# Reading an antibody interface on an NTF2-family protein, one mutation at a time

The binder here is an antibody Fv, one heavy and one light variable domain. It covers a patch of two helical stretches and the loops beside them, on a nuclear transport factor 2 family protein from Actinomycetes. The patch is mixed: acidic side chains at one edge, an arginine near the middle, and greasy residues at the far side. Everything below is computed, not measured: the complexes are modelled, and each design's effect on binding is judged from how its modelled interface scores.

Target sequence: MSIAPATDLEKLADRYVEAYNTGDYDSLQELLDENVRMRHFPRGVDNSGSRPAIQMMRDFTAILPDKGFSKRSLIKQVSPDSVVIRHVWGGTPLADVPGFGEKGKLIALELATFMTFAEGRLVDYQDFG

Starting antibody, heavy then light: VH: EVQLVESGGGLVKPGGSLKLSCTASGFTVSDYIMSWVRQTPEKRLEWVAFIIPLGGITYYPDTVKGRFTISRDNAENTLYLQMSSLKSEDTAIYYCARGEDLYAEYWGLGTTLTVSS VL: DIQMTQSPSSLSASLGGRVTITCKASQDIRRKVAWYQHKPGKGPRLLIHYASRLQPGIPSRFSGSGSGRDYSFSISNLEPEDVATYYCLQYKVGTSFGAGTKLELK

Predicted starting complex, target first:
Amino acid sequence: MSIAPATDLEKLADRYVEAYNTGDYDSLQELLDENVRMRHFPRGVDNSGSRPAIQMMRDFTAILPDKGFSKRSLIKQVSPDSVVIRHVWGGTPLADVPGFGEKGKLIALELATFMTFAEGRLVDYQDFG
Amino acid sequence: EVQLVESGGGLVKPGGSLKLSCTASGFTVSDYIMSWVRQTPEKRLEWVAFIIPLGGITYYPDTVKGRFTISRDNAENTLYLQMSSLKSEDTAIYYCARGEDLYAEYWGLGTTLTVSS
Amino acid sequence: DIQMTQSPSSLSASLGGRVTITCKASQDIRRKVAWYQHKPGKGPRLLIHYASRLQPGIPSRFSGSGSGRDYSFSISNLEPEDVATYYCLQYKVGTSFGAGTKLELK
């Protein structure tokens, strides 16, 4: 299975991951539809709108400065508008995050990420794992 | 209009305690990364505490860890800095600051703490 | 902790001139640097975030650049209102400020 993006849509999904990993929130704002819906099963996170979603990302970066996606095992366009990525989300918290992680202990979540695009912008984002 | 107004500064002896307040208007304090930053007499700027919207998690540099506590009161829309075991090197102008990230966009005018025997 | 070494400590320059201030981080900070202007009796004013991105309402004569550990901040076409102390801030891991650069006009 491919870990390098081949289609234009896969390249757009890869740009999201790159902007997320570098903490380039201005680029993320441009990639996200204003009304994007971002859900993180089984953690119960459900954000509507790009501003609340990006604010949550900034909050996580403040606490987990090494956070990011890694260990990609798959990137594949699965429909005309959707891409799936298999990868790991992780980071090491600077402080205890109740119900989520402990200070100094690496968090690693194995995820399947489904991304749906419209007009070059992310409109739906779902994490499973 | 965003406003941040610090208060509670004053003269304290070494070993003493003091609580600073920052009253916010034009926004909700729990929606933003809030922080206290101080300017020393040598004109150095030092971040001394921040509190994150996510879970109200706090972070401190080693220089004040265990002595300073940042907190907020959402009903009063007010940020606090409780300081204890004060030292002469804590003498500074203390600013309340608001940001979407750890760099702050809005700052108050500051309140002065002097720690002197 | 990440240390920011800011140079020079002071500058004197003419109206309409150009100045450059540098900050070197003790480790790679991935462009997580901001630049502030500070005037006596006021709170610091954010000018630039993410190394090079101007805040809304900040004139384009202010600019920033750099990557890795090495960052620069410049003011072109100096005006009287630019008299201030300027600070870099890293925000990669916690925050830490450079020591500041006092700018005066001749």

Residues are numbered sequentially along each chain, not by an antibody scheme. On the target, the acidic edge is Asp24 and Asp26, which face the light chain. The helix from Arg51 to Ile63 runs under the heavy chain, and the loop around Leu94 to Val97 lies beside it. Each design below is compared with the template, meaning the best design so far.

## The heavy chain over the Arg51 to Ile63 helix

What happens when two heavy-chain residues shrink together, Ile33 to Val in CDR-H1 and Tyr103 to Val in CDR-H3? The design ranks far worse, and the template stays. Neither residue did much directly: Ile33 grazed target Asp59 and Ala62, and Tyr103 grazed Arg58. Val33 now only brushes Ala62, and Val103 has no steady contact. Around them, heavy Ile52 loses its packing on Asp59 and light Arg53 its packing on Asp26, while heavy Glu100 gains a salt bridge with Arg58. The pair may change how the loops settle, but the two effects can't be separated.

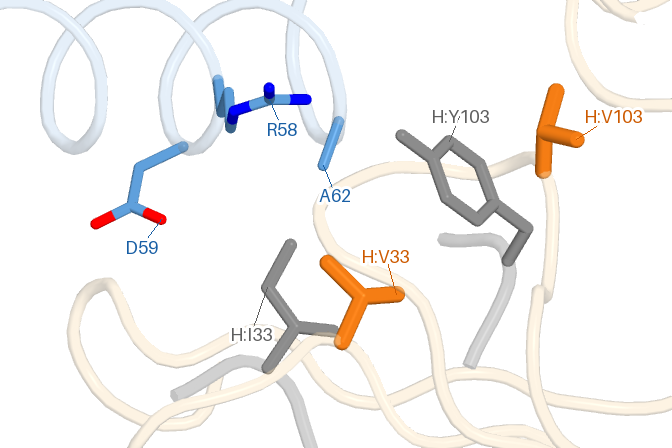
Heavy Ile33 to Val and Tyr103 to Val, near target Arg58, Asp59 and Ala62; old side chains are gray, new ones orange and target residues blue. The close-ups each come from a single predicted structure, whose polar contacts are dashed; a bond that most other predictions lack is treated as absent in the text.

Does heavy Pro53, in CDR-H2, matter for its contact with the helix? Pro53 to Asn ranks about the same, so the template is kept. Pro53 packs against target Asp59, whereas Asn53 only skims it. Nonpolar packing against a charged side chain may simply be worth little here.

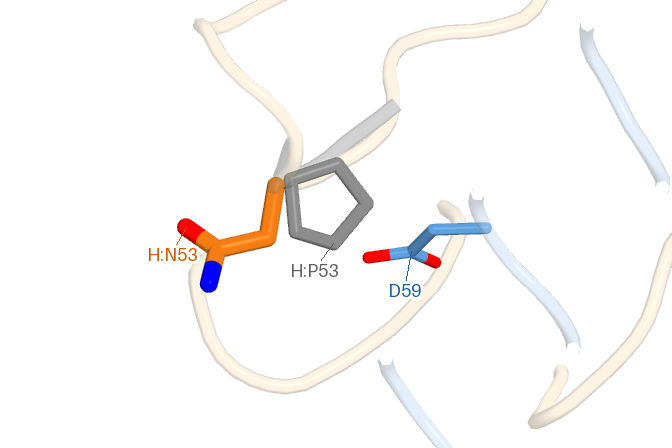
Heavy Pro53 to Asn, beside target Asp59.

Next door, can heavy Leu54 become Val, with Tyr103 to Phe in CDR-H3 at the same time? This design ranks worse and is dropped. Leu54 packed on target Asp59, Phe60 and Ile63, and its backbone hydrogen-bonded to Asp59. Val54 keeps the packing on Asp59 and Phe60 but loses Ile63 and the hydrogen bond. Phe103 has no steady contact, and heavy Ile52 again comes away from Asp59. The shorter Val probably covers less of the greasy surface, though Phe103 may share the blame.

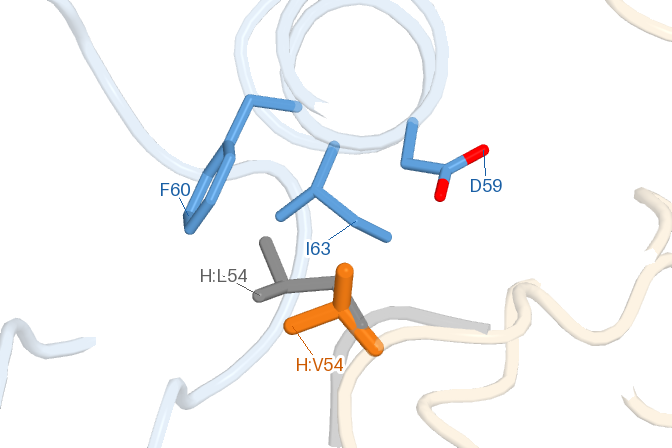
Heavy Leu54 to Val, with target Asp59, Phe60 and Ile63.

## The light chain at Asp24 and Asp26

How much does the positive charge of light Arg53, in CDR-L2, count? One design changes it to Gln and also mutates heavy Asp31 to Leu in CDR-H1. It ranks far worse, leaving the template unchanged. Arg53 made salt bridges with target Asp24 and Asp26; Gln53 manages only a hydrogen bond to Asp26. Heavy Asp31 had no steady contact, and Leu31 just brushes Gln55. A neutral side chain can't pair with two acids, which may explain part of the drop, but the heavy-chain mutation is mixed in.

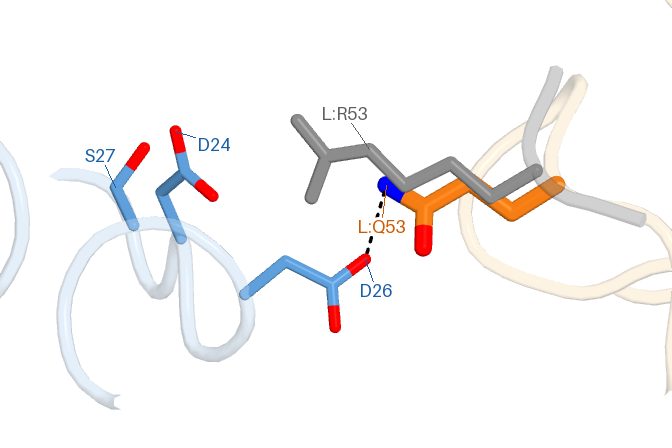
Light Arg53 to Gln, near target Asp24, Asp26 and Ser27.

And if light Arg53 alone becomes Val? The design ranks worse, and Arg53 remains in the template. Val53 has no steady contact with the target, so both salt bridges and the packing on Asp26 are gone. With nothing else changed, the loss belongs to this position, and the missing charge is the likeliest reason.

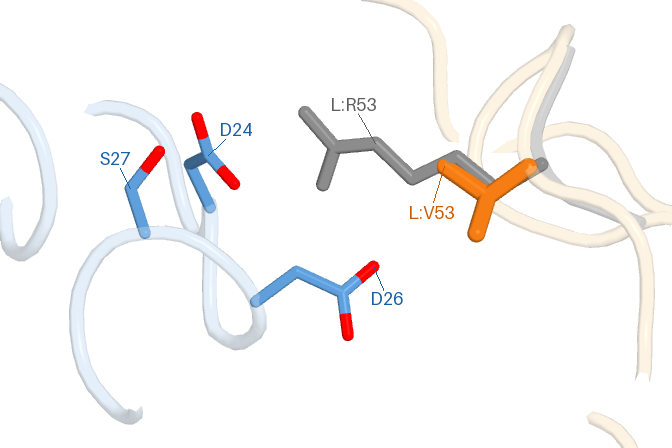
Light Arg53 to Val, near target Asp24, Asp26 and Ser27.

Nearby in CDR-L2, does light Tyr50 need its hydroxyl? Tyr50 to Phe ranks better, so Phe50 is carried forward in a new template. Both rings pack against target Asp24, and the contacts don't show why Phe is preferred. What they do show is that the hydroxyl made no listed hydrogen bond, so removing it gives up nothing visible.

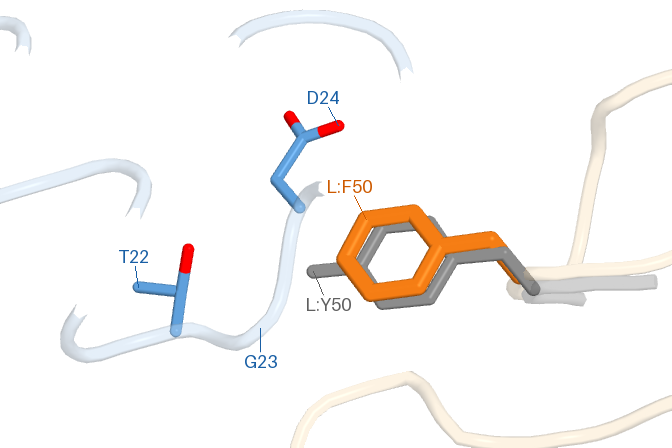
Light Tyr50 to Phe, near target Thr22, Gly23 and Asp24.

Would a flexible side chain do as well as that ring? Here light Phe50 becomes Met, along with light Arg30 to Leu in CDR-L1. The design ranks worse, and Phe50 stays. Met50 loses the packing on target Asp24 and only grazes Thr22 and Gly23. Arg30 had lightly touched Asn21 and Thr22; Leu30 touches Thr22 alone. Light Lys92 gains a side-chain hydrogen bond to the backbone of Pro65, without rescuing the ranking. Met may be a poor stand-in for an aromatic ring, but losing Arg30's charge could matter too.

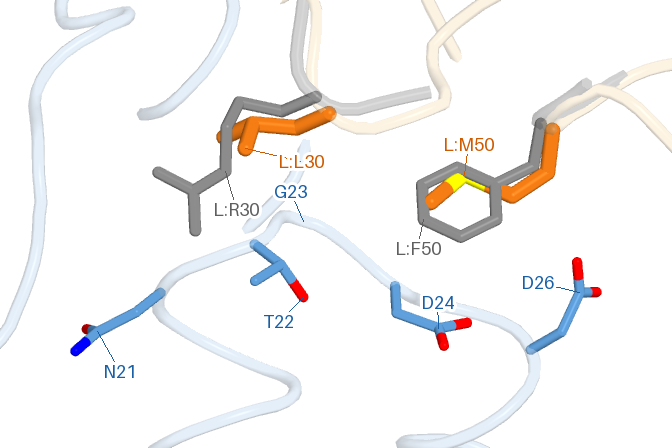
Light Phe50 to Met and Arg30 to Leu, near target Asn21, Thr22, Gly23, Asp24 and Asp26.

## Around Arg58 at the centre

Can two conservative-looking mutations be made at once, heavy Asp101 to Asn in CDR-H3 and light Lys32 to Arg in CDR-L1? The design ranks far worse, and the template holds. In the template, Asp101 forms a salt bridge with target Arg58, and Lys32 packs on Gly23. In the new design the model can't settle on a reliable placement for the antibody, so there are no trustworthy new contacts to compare. Asn does lack Asp's charge, but nothing here says which mutation is responsible.

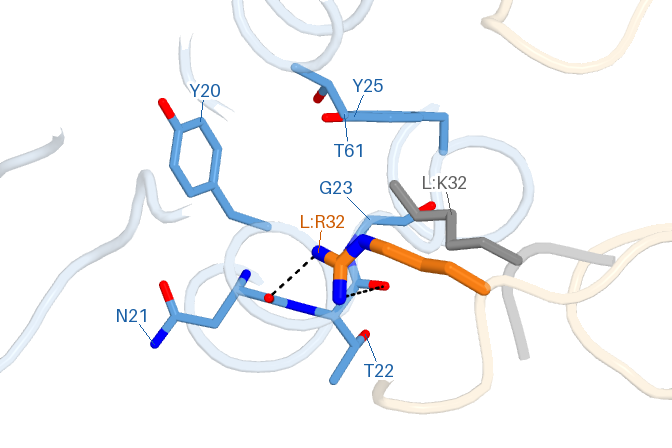
Light Lys32 to Arg, near target Tyr20, Asn21, Thr22, Gly23, Tyr25 and Thr61.

What if heavy Ile33 becomes Met while heavy Tyr103 becomes Lys? This design ranks level with the template, which is kept. Met33 packs on target Arg58 and Ala62, where Ile33 had only grazed the surface, and heavy Glu100 picks up a salt bridge with Arg58. Lys103, however, places a positive charge close to that same arginine. Gain and repulsion may roughly cancel.

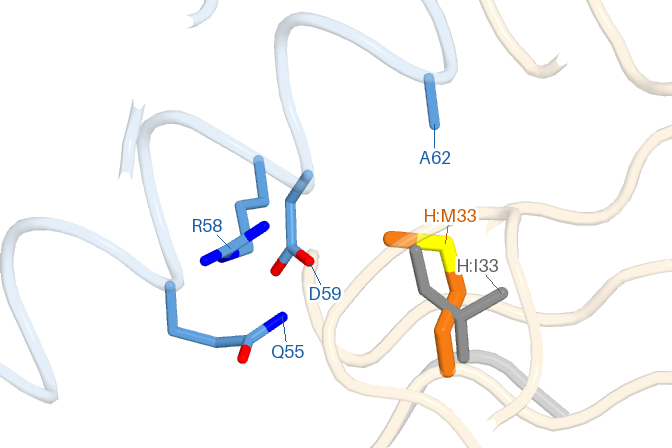
Heavy Ile33 to Met, near target Gln55, Arg58, Asp59 and Ala62.

## Reaching toward the Leu94 to Phe100 loop

Can the antibody reach further with larger side chains, heavy Leu54 to Tyr in CDR-H2 and light Gly94 to Leu in CDR-L3? The design ranks better, and both mutations join the template. Leu54 packed on target Asp59 and Phe60. Tyr54 packs on those and on Met56, Val97, Pro98 and Phe100; its side chain hydrogen-bonds to the backbone of Pro98, and its backbone to Asp59. Light Gly94 touched nothing steadily, while light Leu94 packs on the target's own Leu94. Light Lys92 also gains a hydrogen bond to the backbone of Pro65. A large ring with one polar group plausibly suits this greasy surface, though the two mutations share the credit.

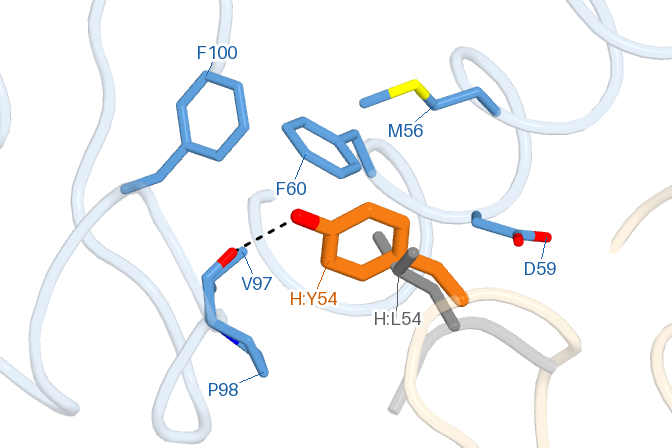
Heavy Leu54 to Tyr, with target Met56, Asp59, Phe60, Val97, Pro98 and Phe100.

If Tyr is good at heavy 54, is the bigger Trp better? This design pairs Tyr54 to Trp with light Phe50 back to Tyr. It ranks worse, so both template residues stay. Trp54 still packs widely and adds target Ile63, but it loses Phe100 and the hydrogen bond to the backbone of Pro98. Light Tyr50 packs on Asp24 just as Phe50 did. Since Tyr50 alone had already ranked below Phe50, its return may account for some of the loss; how much falls to Trp is unclear.

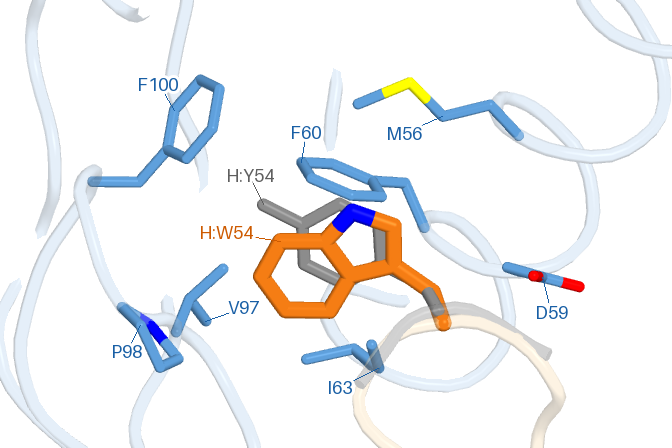
Heavy Tyr54 to Trp, with target Met56, Asp59, Phe60, Ile63, Val97, Pro98 and Phe100.

Are heavy Phe50, in CDR-H2, and light Lys92, in CDR-L3, open to change? With Phe50 to Leu and Lys92 to Arg together, the ranking hardly moves, and the template is retained. Heavy residue 50 has no steady target contact in either form. Arg92 gives up the hydrogen bond to the backbone of Pro65 and lightly touches Pro65 and Asp66 instead. That single hydrogen bond may contribute little to the prediction.

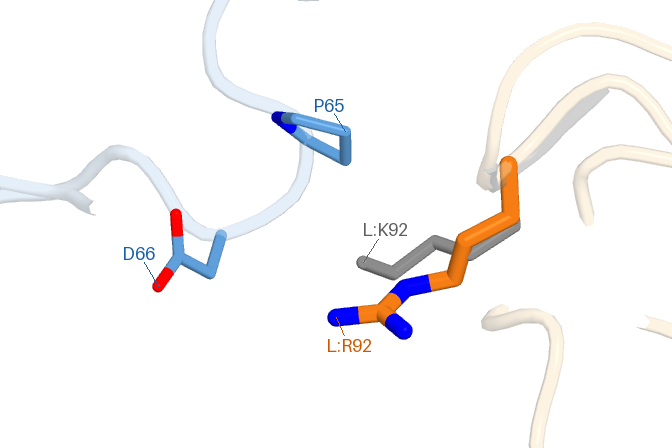
Light Lys92 to Arg, near target Pro65 and Asp66.

## Arg58 again, and the greasy rim

Could an aromatic replace the acid at heavy 101? Here Asp101 becomes Tyr, and light Leu94 becomes Gln. The design ranks worse and goes no further. Tyr101 packs on target Ala62 and its side chain hydrogen-bonds to the backbone of Thr61 and Ala62, but the salt bridge with Arg58 is gone. Heavy Leu102 also loses its packing on Ala62, and heavy Glu100 its backbone hydrogen bond to Gln55. Light Gln94 merely skims target Leu94. The bulky Tyr may push its neighbours out of place, though Gln94 could contribute.

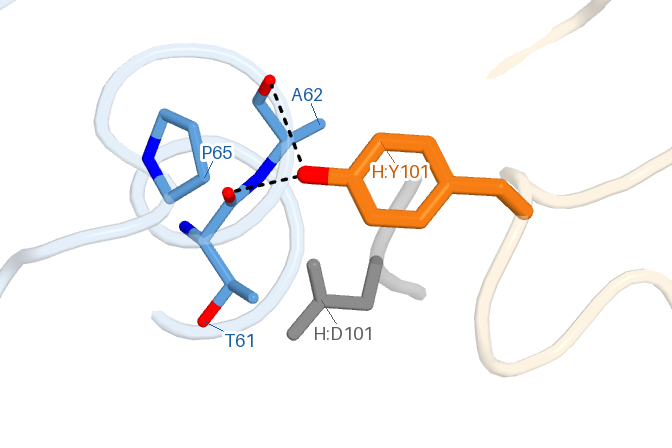
Heavy Asp101 to Tyr, with the old binder laid onto the new pose, near target Thr61, Ala62 and Pro65.

What do two more ring changes do, heavy Tyr59 to Phe in CDR-H2 and light His49 to Tyr in the framework? The design ranks better, and both enter the template. Heavy Tyr59 packed on target Leu94 alone; Phe59 packs on Ile63, Leu94 and Ala95. Light Tyr49 keeps the hydrogen bond to Asp26 and adds packing. Heavy Glu100 gains a salt bridge with Arg58, although Tyr54 loses its hydrogen bond to the backbone of Pro98. A fully nonpolar ring plausibly fits the greasy rim, but the gain belongs to the pair.

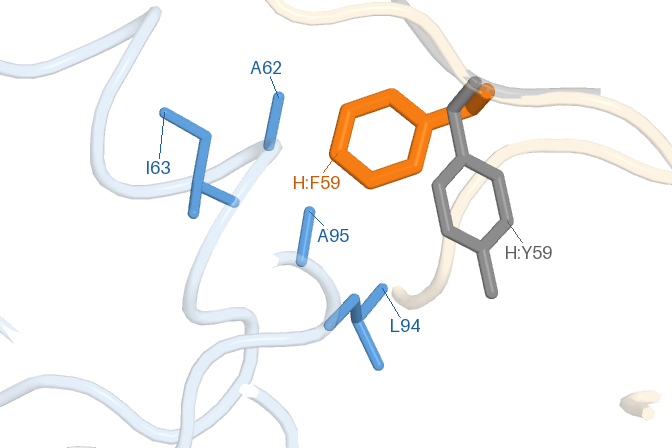
Heavy Tyr59 to Phe, near target Ala62, Ile63, Leu94 and Ala95.

With Glu100 now paired to Arg58, is heavy Asp101 still needed? Asp101 to Ala, tested with light Leu94 to His, ranks about the same, and the template stands. Ala101 barely reaches Arg58, and His94 only grazes target Leu94. Heavy Tyr54, meanwhile, regains its contacts with Pro98 and Phe100. Glu100 may be supplying enough negative charge by itself, or the Tyr54 contacts may compensate.

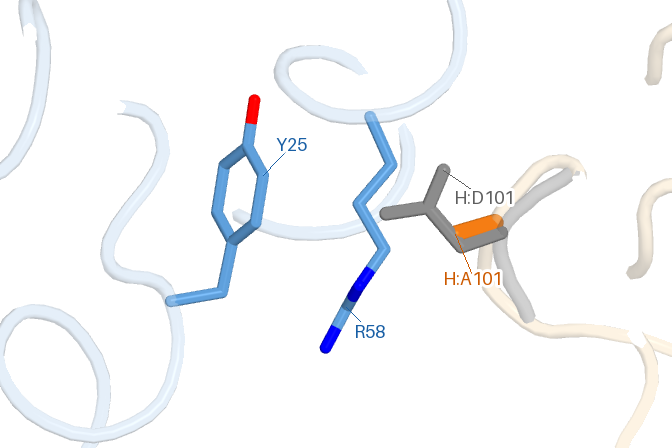
Heavy Asp101 to Ala, near target Tyr25 and Arg58.

Finally, what does heavy Ile33 to Val do alone? It makes no real difference to the ranking, and Ile33 is kept. Both side chains lightly touch target Gln55 and Asp59, so the small loss of bulk seems to cost little in this context. The steep drop seen when Val33 came with Val103 therefore can't be pinned on Val33.

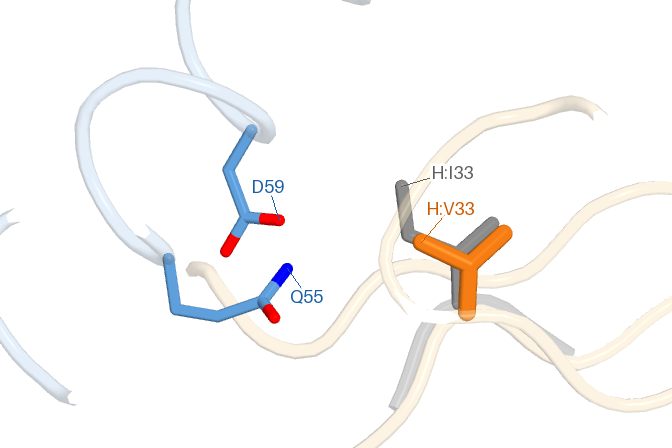
Heavy Ile33 to Val, near target Gln55 and Asp59.

## The final design

The best design overall carries heavy Leu54 to Tyr and Tyr59 to Phe, and light His49 to Tyr, Tyr50 to Phe and Gly94 to Leu. It ranks far better than the starting antibody, and its modelled interface is confident. Whether it binds in reality is unknown.

Final antibody, heavy then light: VH: EVQLVESGGGLVKPGGSLKLSCTASGFTVSDYIMSWVRQTPEKRLEWVAFIIPYGGITFYPDTVKGRFTISRDNAENTLYLQMSSLKSEDTAIYYCARGEDLYAEYWGLGTTLTVSS VL: DIQMTQSPSSLSASLGGRVTITCKASQDIRRKVAWYQHKPGKGPRLLIYFASRLQPGIPSRFSGSGSGRDYSFSISNLEPEDVATYYCLQYKVLTSFGAGTKLELK

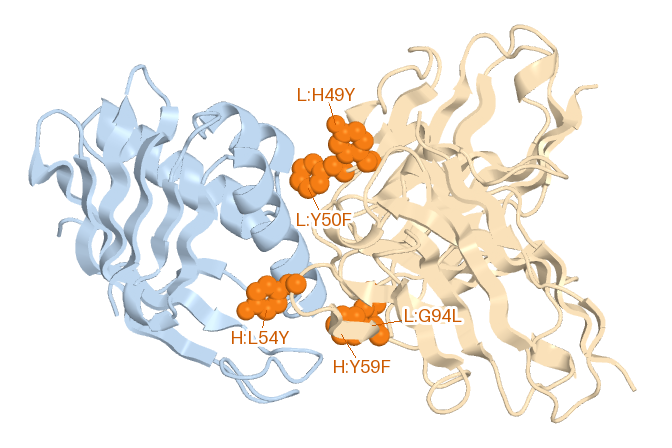
The whole final complex, with the target in pale blue, the binder in pale orange and the side chains that differ from the start as orange spheres.

## What this target wants from a binder

The predictions favor matching each zone of the patch with its own chemistry. At the acidic edge, keep a positive charge at light 53: Arg pairs with Asp24 and Asp26, and losing it alone is enough to lower the ranking. Beside it, Phe is favored over Tyr at light 50, and Met fared poorly in a paired test. Tyr at light 49 looks useful against Asp26, though it arrived with another mutation.

Over the helix and the neighbouring loop, the predictions favor a large aromatic at heavy 54, with Tyr the best seen, and a nonpolar ring at heavy 59 against Ile63, Leu94 and Ala95. Leu at light 94 adds greasy contact, but its own share is unproven.

Near Arg58, favor negative charge from heavy Glu100 and Asp101, and avoid bulk at 101. Ala was tolerated there once Glu100 had its salt bridge, so Asp101 may not be essential. Heavy 33 and 53 look forgiving of the small changes tried. Heavy 103 remains unresolved, because it never changed alone.